User: The target is the divalent-cation tolerance protein CutA: MMHVLLTTVDDRRKAEELARRVVEEGLAACVTVIPGATSFYRWRGKMERAGELVLLMKTLRPRKLMERLKEIHPYEVPELLVLRVGASREYLRWAEEETG

The starting nanobody, numbered sequentially along its chain, is: QVQLVESGGGLVQAGGSLRLSCAASGFLPDVVSMRWYRQAPGKEREWVAAIKLLDGSTYYADSVKGRFTISRDNAKNTVYLQMNSLKPEDTAVYYCNVVRLKTPRRQEDYWGQGTQVTVSA

The two are predicted to dock like this:
């Protein structure tokens, strides 16, 4: 079953390194790095904002990927959101072959 | 200015043990991780071990797994590295690194000045 793990990072080089590592380790079939995001959030009663990149990690192993990201993610408290998604049959088969 | 101070380094024979300590000189709010790094002469600094303070989980580089143990004393805000079965290749300056949150999206790193560990054959 295909999942997308969404996370964010504030530095392009760190984002690309993280993407490369999880693909090379077979934990994600593909990672799309989307620059130019702005995150708005509250922290201790104050409005905060941060420029970030969004990573969409397409995976058949969401739990293993999440555990690995807790180890290697540049943030100590990263955003790790997992969405169950439908995928085209052809894409799912390719993903199974590349991470299987 | 908060300073990290490492101690416990020294000269030891191969197969021996040392225990490194790292303590902050003042208050650091929202500390989320404490780590050890090392740098041997002529080499790049490398990560050795980490402890995550929110859940207490620990992580080790492959080169030290089973020989080194990272731990902490929450009451003293001190992190330790117990180094057993030391080898000459463990010779390096060992650095303490502490990470705190300014926000969940903005982190600050603090570094100690390092403590020398020398393992003789």
């Amino acid at each position: 079953m295909m999942h997308v793990l969404l996370t964010t990072v504030d530095d392009r080089r760190k984002a690309e390194e993280l993407a490369r590592r999880v693909v090379e380790e077979g934990l994600a079939a593909c990672v799309t790095v989307i620059p130019g995001a702005t995150s708005f959030y509250r922290w201790r009663g104050k409005m905060e904002r941060a420029g970030e990149l969004v990573l969409l990690m397409k995976t058949l192993r969401p739990r293993k990927l999440m555990e690995r990201l807790k180890e290697i993610h540049p943030y100590e408290v990263p955003e790790l959101l997992v969405l169950r998604v439908g995928a085209s049959r052809e894409y799912l088969r390719w993903a199974e072959e590349e991470t299987g | 200015q908060v300073q990290l101070v490492e101690s416990g380094g020294g000269l030891v024979q191969a197969g021996g043990s040392l225990r490194l300590s790292c303590a902050a000189s003042g208050f650091l709010p929202d500390v989320v991780s404490m780590r050890w790094y090392r740098q041997a002469p002529g080499k790049e600094r490398e990560w050795v071990a980490a402890i995550k303070l929110l859940d207490g989980s620990t992580y080790y580089a492959d080169s030290v797994k089973g020989r080194f143990t990272i731990s902490r004393d929450n009451a003293k805000n001190t992190v330790y590295l117990q180094m057993n079965s030391l080898k000459p290749e463990d010779t390096a300056v060992y650095y303490c690194n502490v990470v705190r949150l300014k926000t969940p999206r903005r982190q600050e790193d603090y570094w100690g000045q390092g403590t020398q560990v020398t393992v003789s054959a």

Reply: Every structure and effect on binding described here is computed by a prediction model, not measured.

User: What do the binder substitutions Arg35→Gly in CDR1 and Leu54→Met in CDR2 do?

Reply: They are predicted to weaken binding. Arg35 forms a salt bridge with target Glu76, while Leu54 only grazes target Val77. The variant has no reliable pose, but the lost charge pair is a plausible cause.

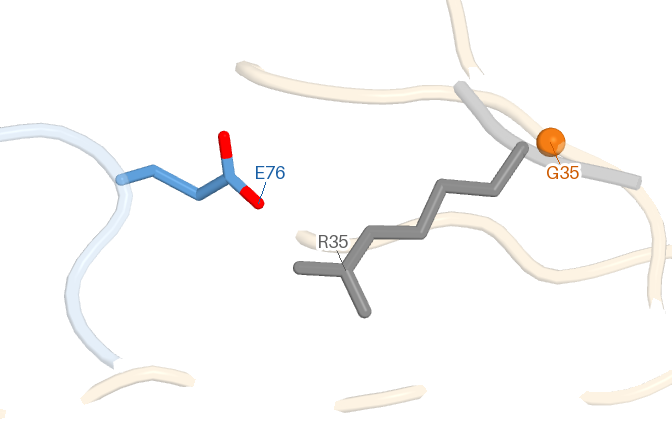
Arg35→Gly beside target Glu76, with the old side chain gray, the new one orange and target residues blue. In every panel, a dashed line is a polar contact in that particular model; the text goes by what most predictions agree on, which may be fewer bonds.

User: What about Arg35→Leu with Lys52→Arg in CDR2?

Reply: This ranks lower than the parent, still the starting design. Both original residues form salt bridges with target Glu76. Leucine cannot, and arginine offers its charge in a different shape, though the new contacts are too uncertain to read.

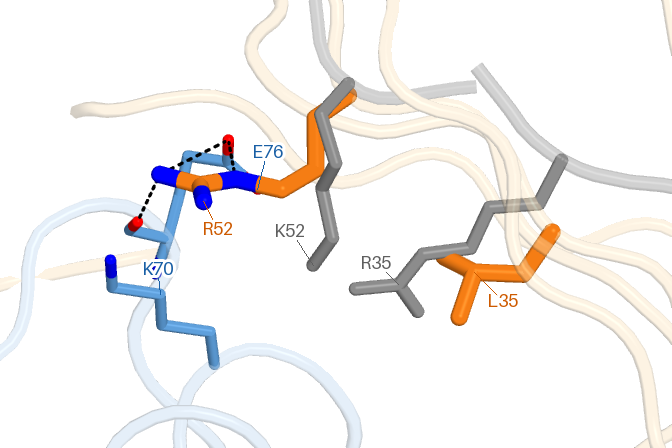
Lys52→Arg and Arg35→Leu with target Lys70 and Glu76.

User: And Val32→Tyr in CDR1 with Leu101→Phe in CDR3?

Reply: Predicted binding is far weaker. Val32 rests against target Glu76, and Leu101 brushes target Trp43 and Val77. Two aromatic rings may crowd this surface, but no dependable pose confirms that.

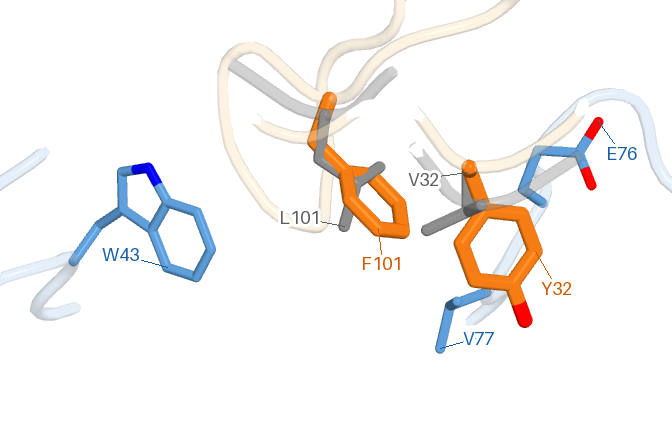
Val32→Tyr and Leu101→Phe with target Trp43, Glu76 and Val77.

User: How does Ser33→Tyr in CDR1 fare with Gln107→His in CDR3?

Reply: It comes out far behind in the prediction. Ser33 hydrogen-bonds to target Glu76, while Gln107 bonds to the target backbone at Pro74 and Glu76 and lies against Tyr75. Rings may not reproduce that geometry; the variant cannot be placed with confidence.

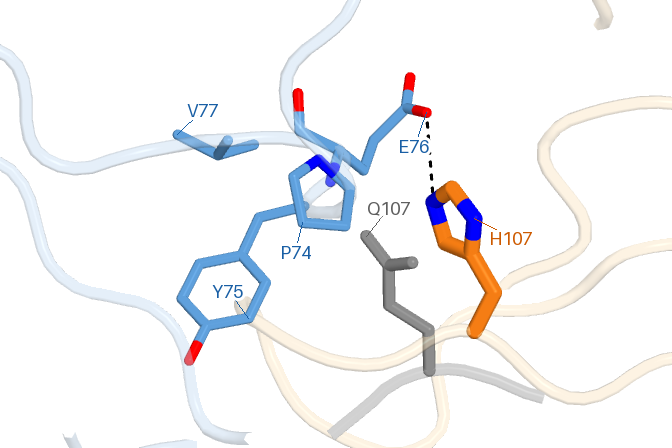
Gln107→His beside target Pro74, Tyr75 and Glu76.

User: Suppose Gln107→His is paired with Lys52→Arg.

Reply: That is predicted to be very damaging, again without a trustworthy pose. Both original residues hold target Glu76, Lys52 by its charge and Gln107 by its backbone, so the pair may disturb two grips on one loop.

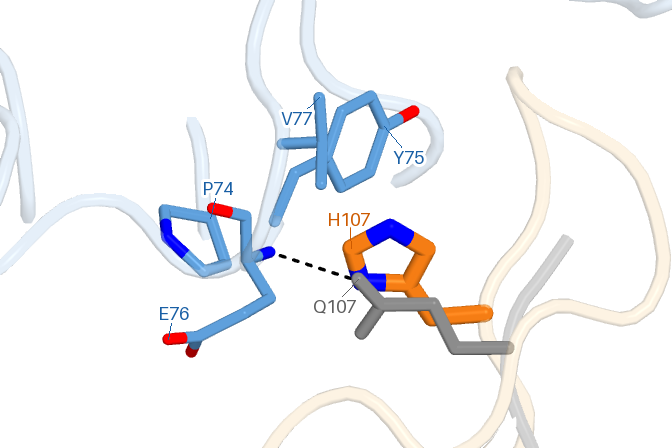
Gln107→His with the target loop from Pro74 to Val77.

User: What happens with Val99→Tyr and Arg105→His, both in CDR3?

Reply: The variant ranks lower. Val99 contacts target Glu76. Arg105 lies against target Tyr41 and Ala50 and forms salt bridges with Glu52 and Glu79. The new arrangement is unresolved, but a shorter, mostly neutral histidine probably serves those acids poorly.

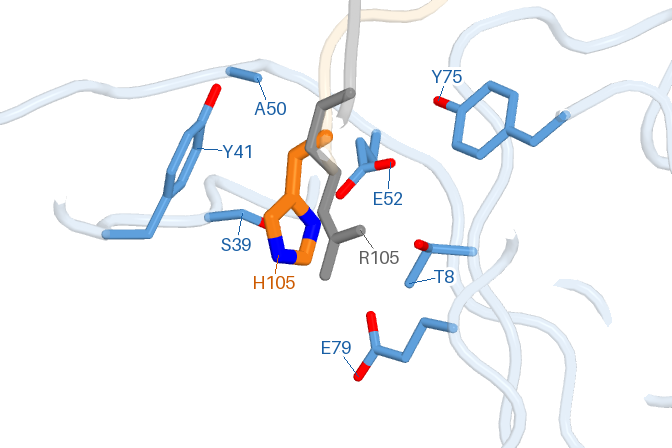
Arg105→His among target Tyr41, Ala50, Glu52 and Glu79.

User: And Asp30→Gly with Ser33→Tyr, within CDR1?

Reply: Predicted binding is much weaker. Glycine cannot keep Asp30's salt bridge with target Arg44, and tyrosine replaces a small hydrogen-bonding partner of target Glu76 with a bulky one. Either could matter, and no credible pose emerges.

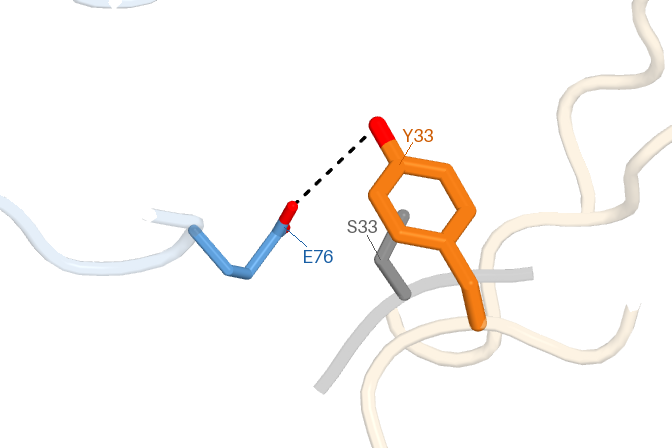
Ser33→Tyr beside target Glu76.

User: What about Asp30→Pro with Arg105→Ile?

Reply: This is predicted to be damaging. The parent's salt bridges from these positions to target Arg44, Glu52 and Glu79 need charges that neither replacement has. That is a likely explanation, although the variant's placement is uncertain.

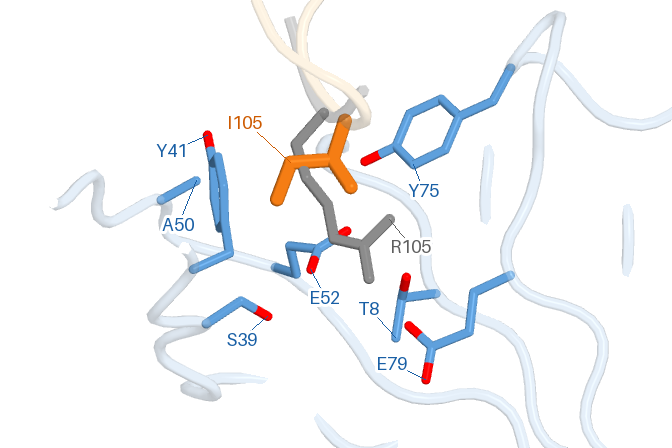
Arg105→Ile among target Tyr41, Glu52 and Glu79.

User: How do Lys102→Leu and Arg105→Lys in CDR3 fare?

Reply: They are predicted to strengthen binding, and this variant becomes the parent. Leu102 keeps the backbone hydrogen bond to target Trp43. Lys105 retains both salt bridges, adds a hydrogen bond to target Thr8, and gains packing against target Ser39 and Glu52. Binder Leu101 also settles against Trp43. Lysine's compact charged tip may fit this acidic site better, though neither substitution is tested alone.

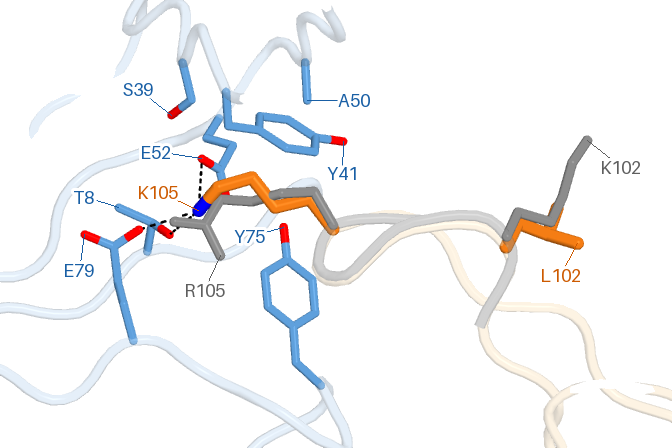
Arg105→Lys and Lys102→Leu with target Thr8, Ser39, Glu52 and Glu79.

User: What do Ser33→Gly and, in CDR3, Pro104→Leu do?

Reply: The pair comes out ahead in the prediction and is carried forward. Leu104 covers target Tyr41 as well as the Trp43 that proline touches, plausibly a better hydrophobic match for those rings. Gly33 hardly reaches target Glu76, and binder Val99 and Gln107 lose packing there. In exchange, binder Val32 meets target Val77, while binder Lys52 gains packing against target Lys70 and a hydrogen bond to Glu76's backbone.

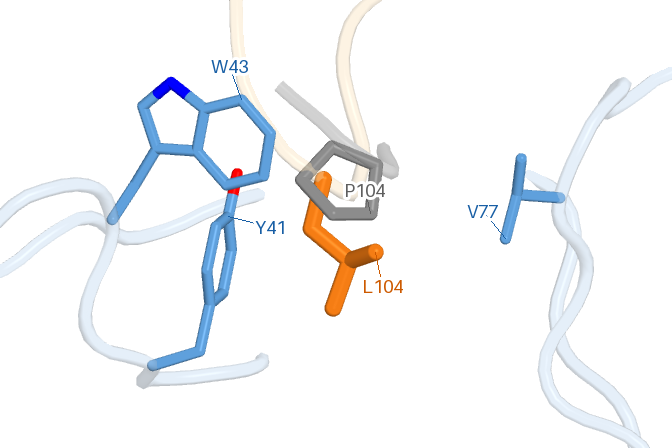
Pro104→Leu beside target Tyr41, Trp43 and Val77.

User: And Arg35→Leu with Lys52→Ser?

Reply: This ranks far below the new parent, with no reliable pose. Neither replacement can form a salt bridge with target Glu76, and serine is probably too short for Lys52's hydrogen bonds to the target backbone at Lys70 and Glu76.

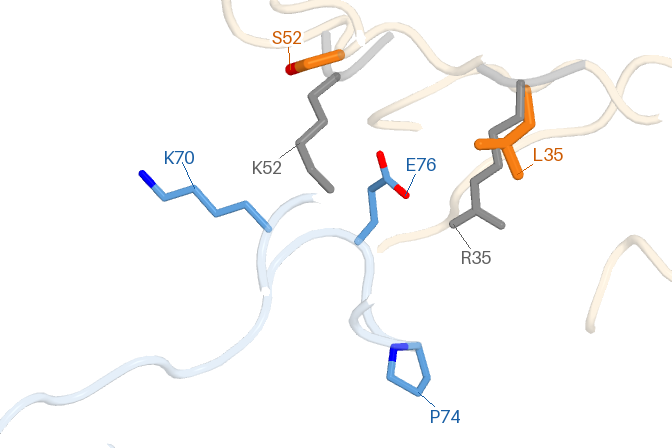
Lys52→Ser and Arg35→Leu, laid onto the earlier design's pose, with target Lys70, Pro74 and Glu76.

User: What about Asp30→Glu with Lys105→Leu?

Reply: They are predicted to weaken binding greatly. Glu30 preserves the salt bridge to target Arg44. Leu105 lies against target Tyr41, Ala50 and Tyr75 but gives up the bonds to Thr8, Glu52 and Glu79. Packing against target Val77 also passes from binder Val32 to Leu104. Hydrophobic contact at 105 seems a poor substitute for charge pairing.

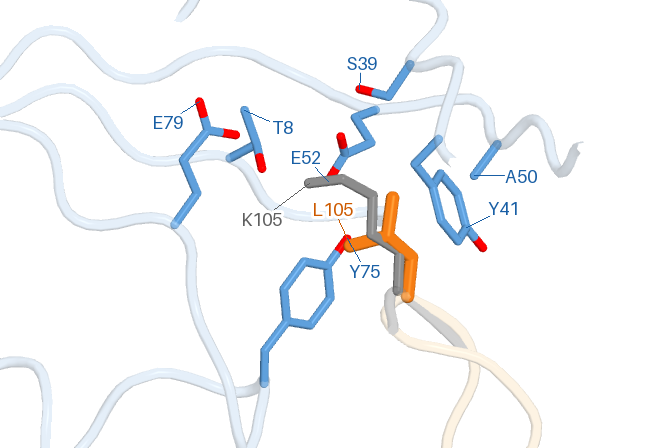
Lys105→Leu among target Thr8, Tyr41, Glu52, Tyr75 and Glu79.

User: How does Gly33→Phe fare with Ile51→Pro in CDR2?

Reply: It falls far behind in the prediction. Phe33 presses against target Glu76, as do binder Val99 and Leu101, but binder Asp30 loses target Arg44, and binder Val32 loses Glu76 and Val77. The ring may displace CDR1. Pro51 drops isoleucine's faint contact with Glu76 and could also strain the binder's backbone.

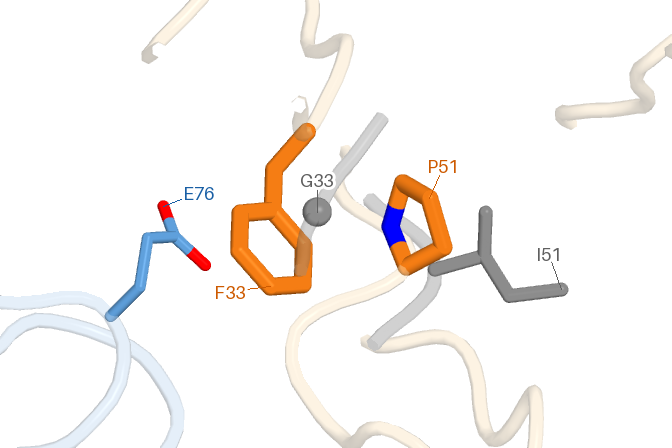
Gly33→Phe and Ile51→Pro with target Glu76.

User: And Gly33→Asn with Leu104→Met?

Reply: Predicted binding is much weaker. Asn33 gains a hydrogen bond to target Glu76, and Met104 reaches target Val77 while keeping Tyr41 and Trp43. However, binder Val32, framework Trp47 and Lys52 lose packing against target Val77, Glu71 and Lys70, respectively. The local gains may come at the expense of the wider fit.

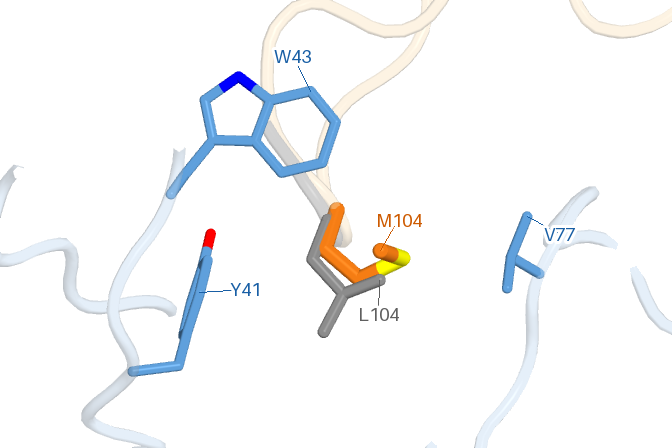
Leu104→Met beside target Tyr41, Trp43 and Val77.

User: What happens with Arg35→His and, in CDR3, Asp109→Glu?

Reply: The pair is predicted to be advantageous, so this variant becomes the parent. His35 trades the salt bridge with target Glu76 for a hydrogen bond and packing. Binder Lys52 and Val99 also close against Glu76, although Lys52 loses packing against target Lys70. Neither residue at 109 touches the target consistently. A snugger fit around Glu76 may explain the gain, but the two effects are not separated.

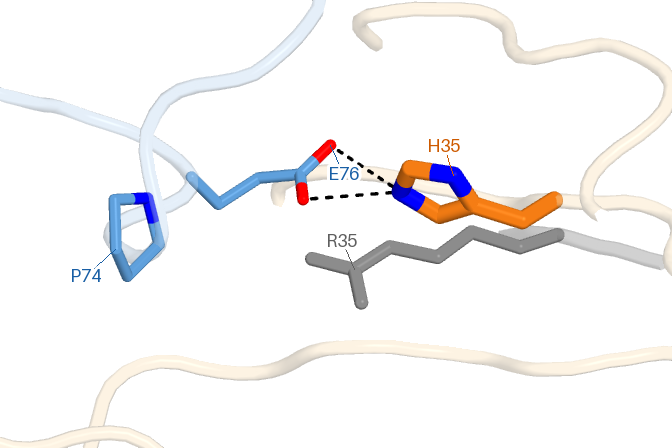
Arg35→His beside target Pro74 and Glu76.

User: What about Val32→Ile with Leu54→Val?

Reply: The variant ranks lower. Ile32 keeps valine's contacts with target Glu76 and Val77, while Val54 loses a glancing touch on Val77. Binder Leu104 gains Val77, and binder Lys52 loses packing against Glu76. These small shifts do not clearly explain the result.

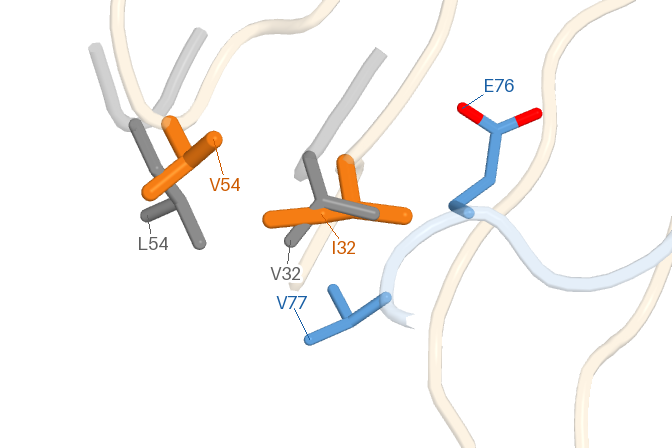
Val32→Ile and Leu54→Val with target Glu76 and Val77.

User: And Leu101→Gln with Leu104→Tyr?

Reply: This comes out behind in the prediction. Gln101 still meets target Trp43, and Tyr104 adds target Val77 to Tyr41 and Trp43, but binder Lys105 loses contact with target Ala50. The larger ring may nudge CDR3, or polar glutamine may suit Trp43 less well.

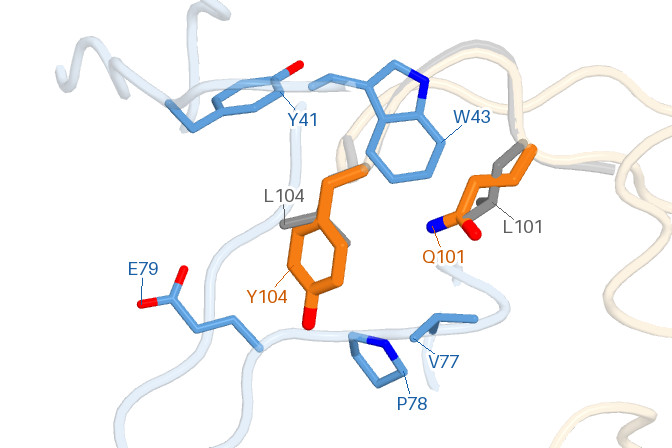
Leu104→Tyr and Leu101→Gln with target Tyr41, Trp43 and Val77.

User: How do Leu102→Met and Lys105→Tyr fare?

Reply: They are predicted to be highly damaging. Met102 keeps the backbone bond to target Trp43. Tyr105 preserves lysine's packing and hydrogen-bonds to target Glu79, but loses both salt bridges and the bond to target Thr8. This again suggests that the site favors a positive charge.

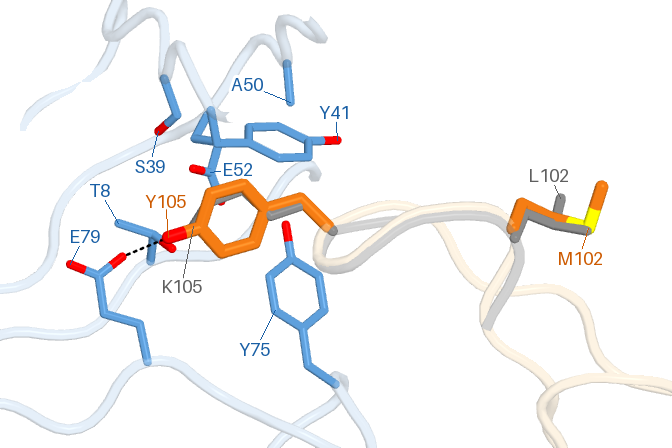
Lys105→Tyr and Leu102→Met with target Thr8, Tyr41, Glu52 and Glu79.

User: What about Lys52→Gln with Val99→Ser?

Reply: Predicted binding is far weaker. Both replacements only skim target Glu76, so lysine's salt bridge and hydrogen bonds disappear along with valine's packing. The pose shifts, and binder His35 and Trp47 lose packing against target Glu76 and Glu71, respectively. The cluster around Glu76 may help position the whole nanobody.

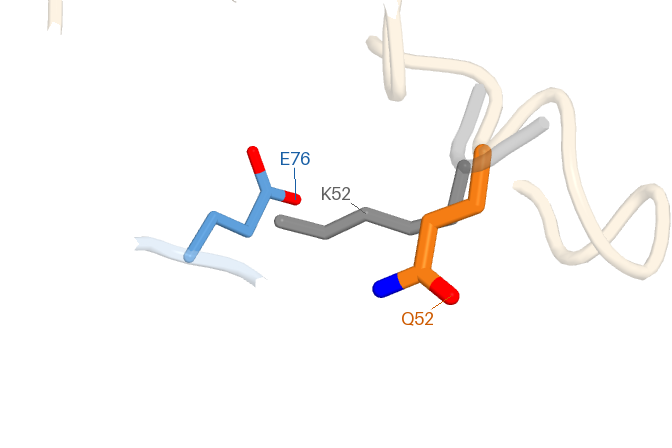
Lys52→Gln beside target Glu76, with the old binder laid onto the new pose.

User: Which design ranks highest overall?

Reply: The one carrying Ser33→Gly, Arg35→His, Lys102→Leu, Pro104→Leu, Arg105→Lys and Asp109→Glu ranks far above the start, with a confidently predicted interface. Its sequence is: QVQLVESGGGLVQAGGSLRLSCAASGFLPDVVGMHWYRQAPGKEREWVAAIKLLDGSTYYADSVKGRFTISRDNAKNTVYLQMNSLKPEDTAVYYCNVVRLLTLKRQEEYWGQGTQVTVSA

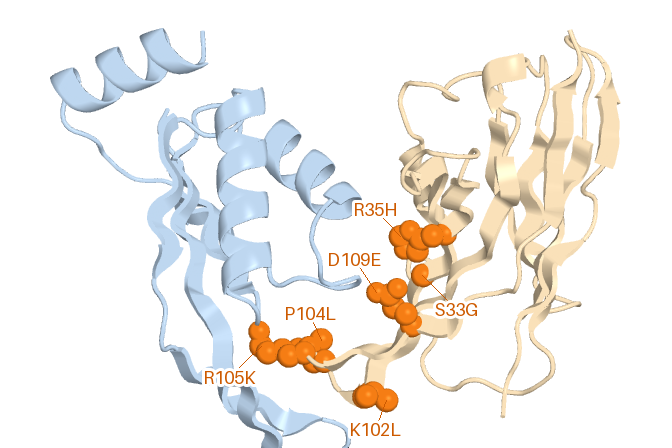
The final complex, with the target pale blue, the binder pale orange and side chains that differ from the start as orange spheres.

User: What does this target want from a binder?

Reply: The predictions favor two anchors. One surrounds target Glu76 with binder side chains: lysine at 52 for a salt bridge, histidine at 35 for a hydrogen bond, valines at 32 and 99 for packing, and glutamine at 107 for the loop's backbone, with glycine at 33 apparently leaving room. The other is a positive charge at binder position 105, preferably lysine, reaching target Glu52, Glu79 and Thr8.

Target Tyr41 and Trp43 provide an aromatic surface for binder Leu101, Thr103 and Leu104, while position 102 contributes through its backbone. Binder Asp30 pairs with target Arg44, and binder Trp47 and Tyr59 rest on the target helix around Glu71.

The predictions disfavor uncharged residues at 105, replacing Lys52 even with arginine, glycine or leucine at 35, histidine at 107, and larger side chains at 32 or 33. Because every variant changes two positions, these preferences are inferred from pairs.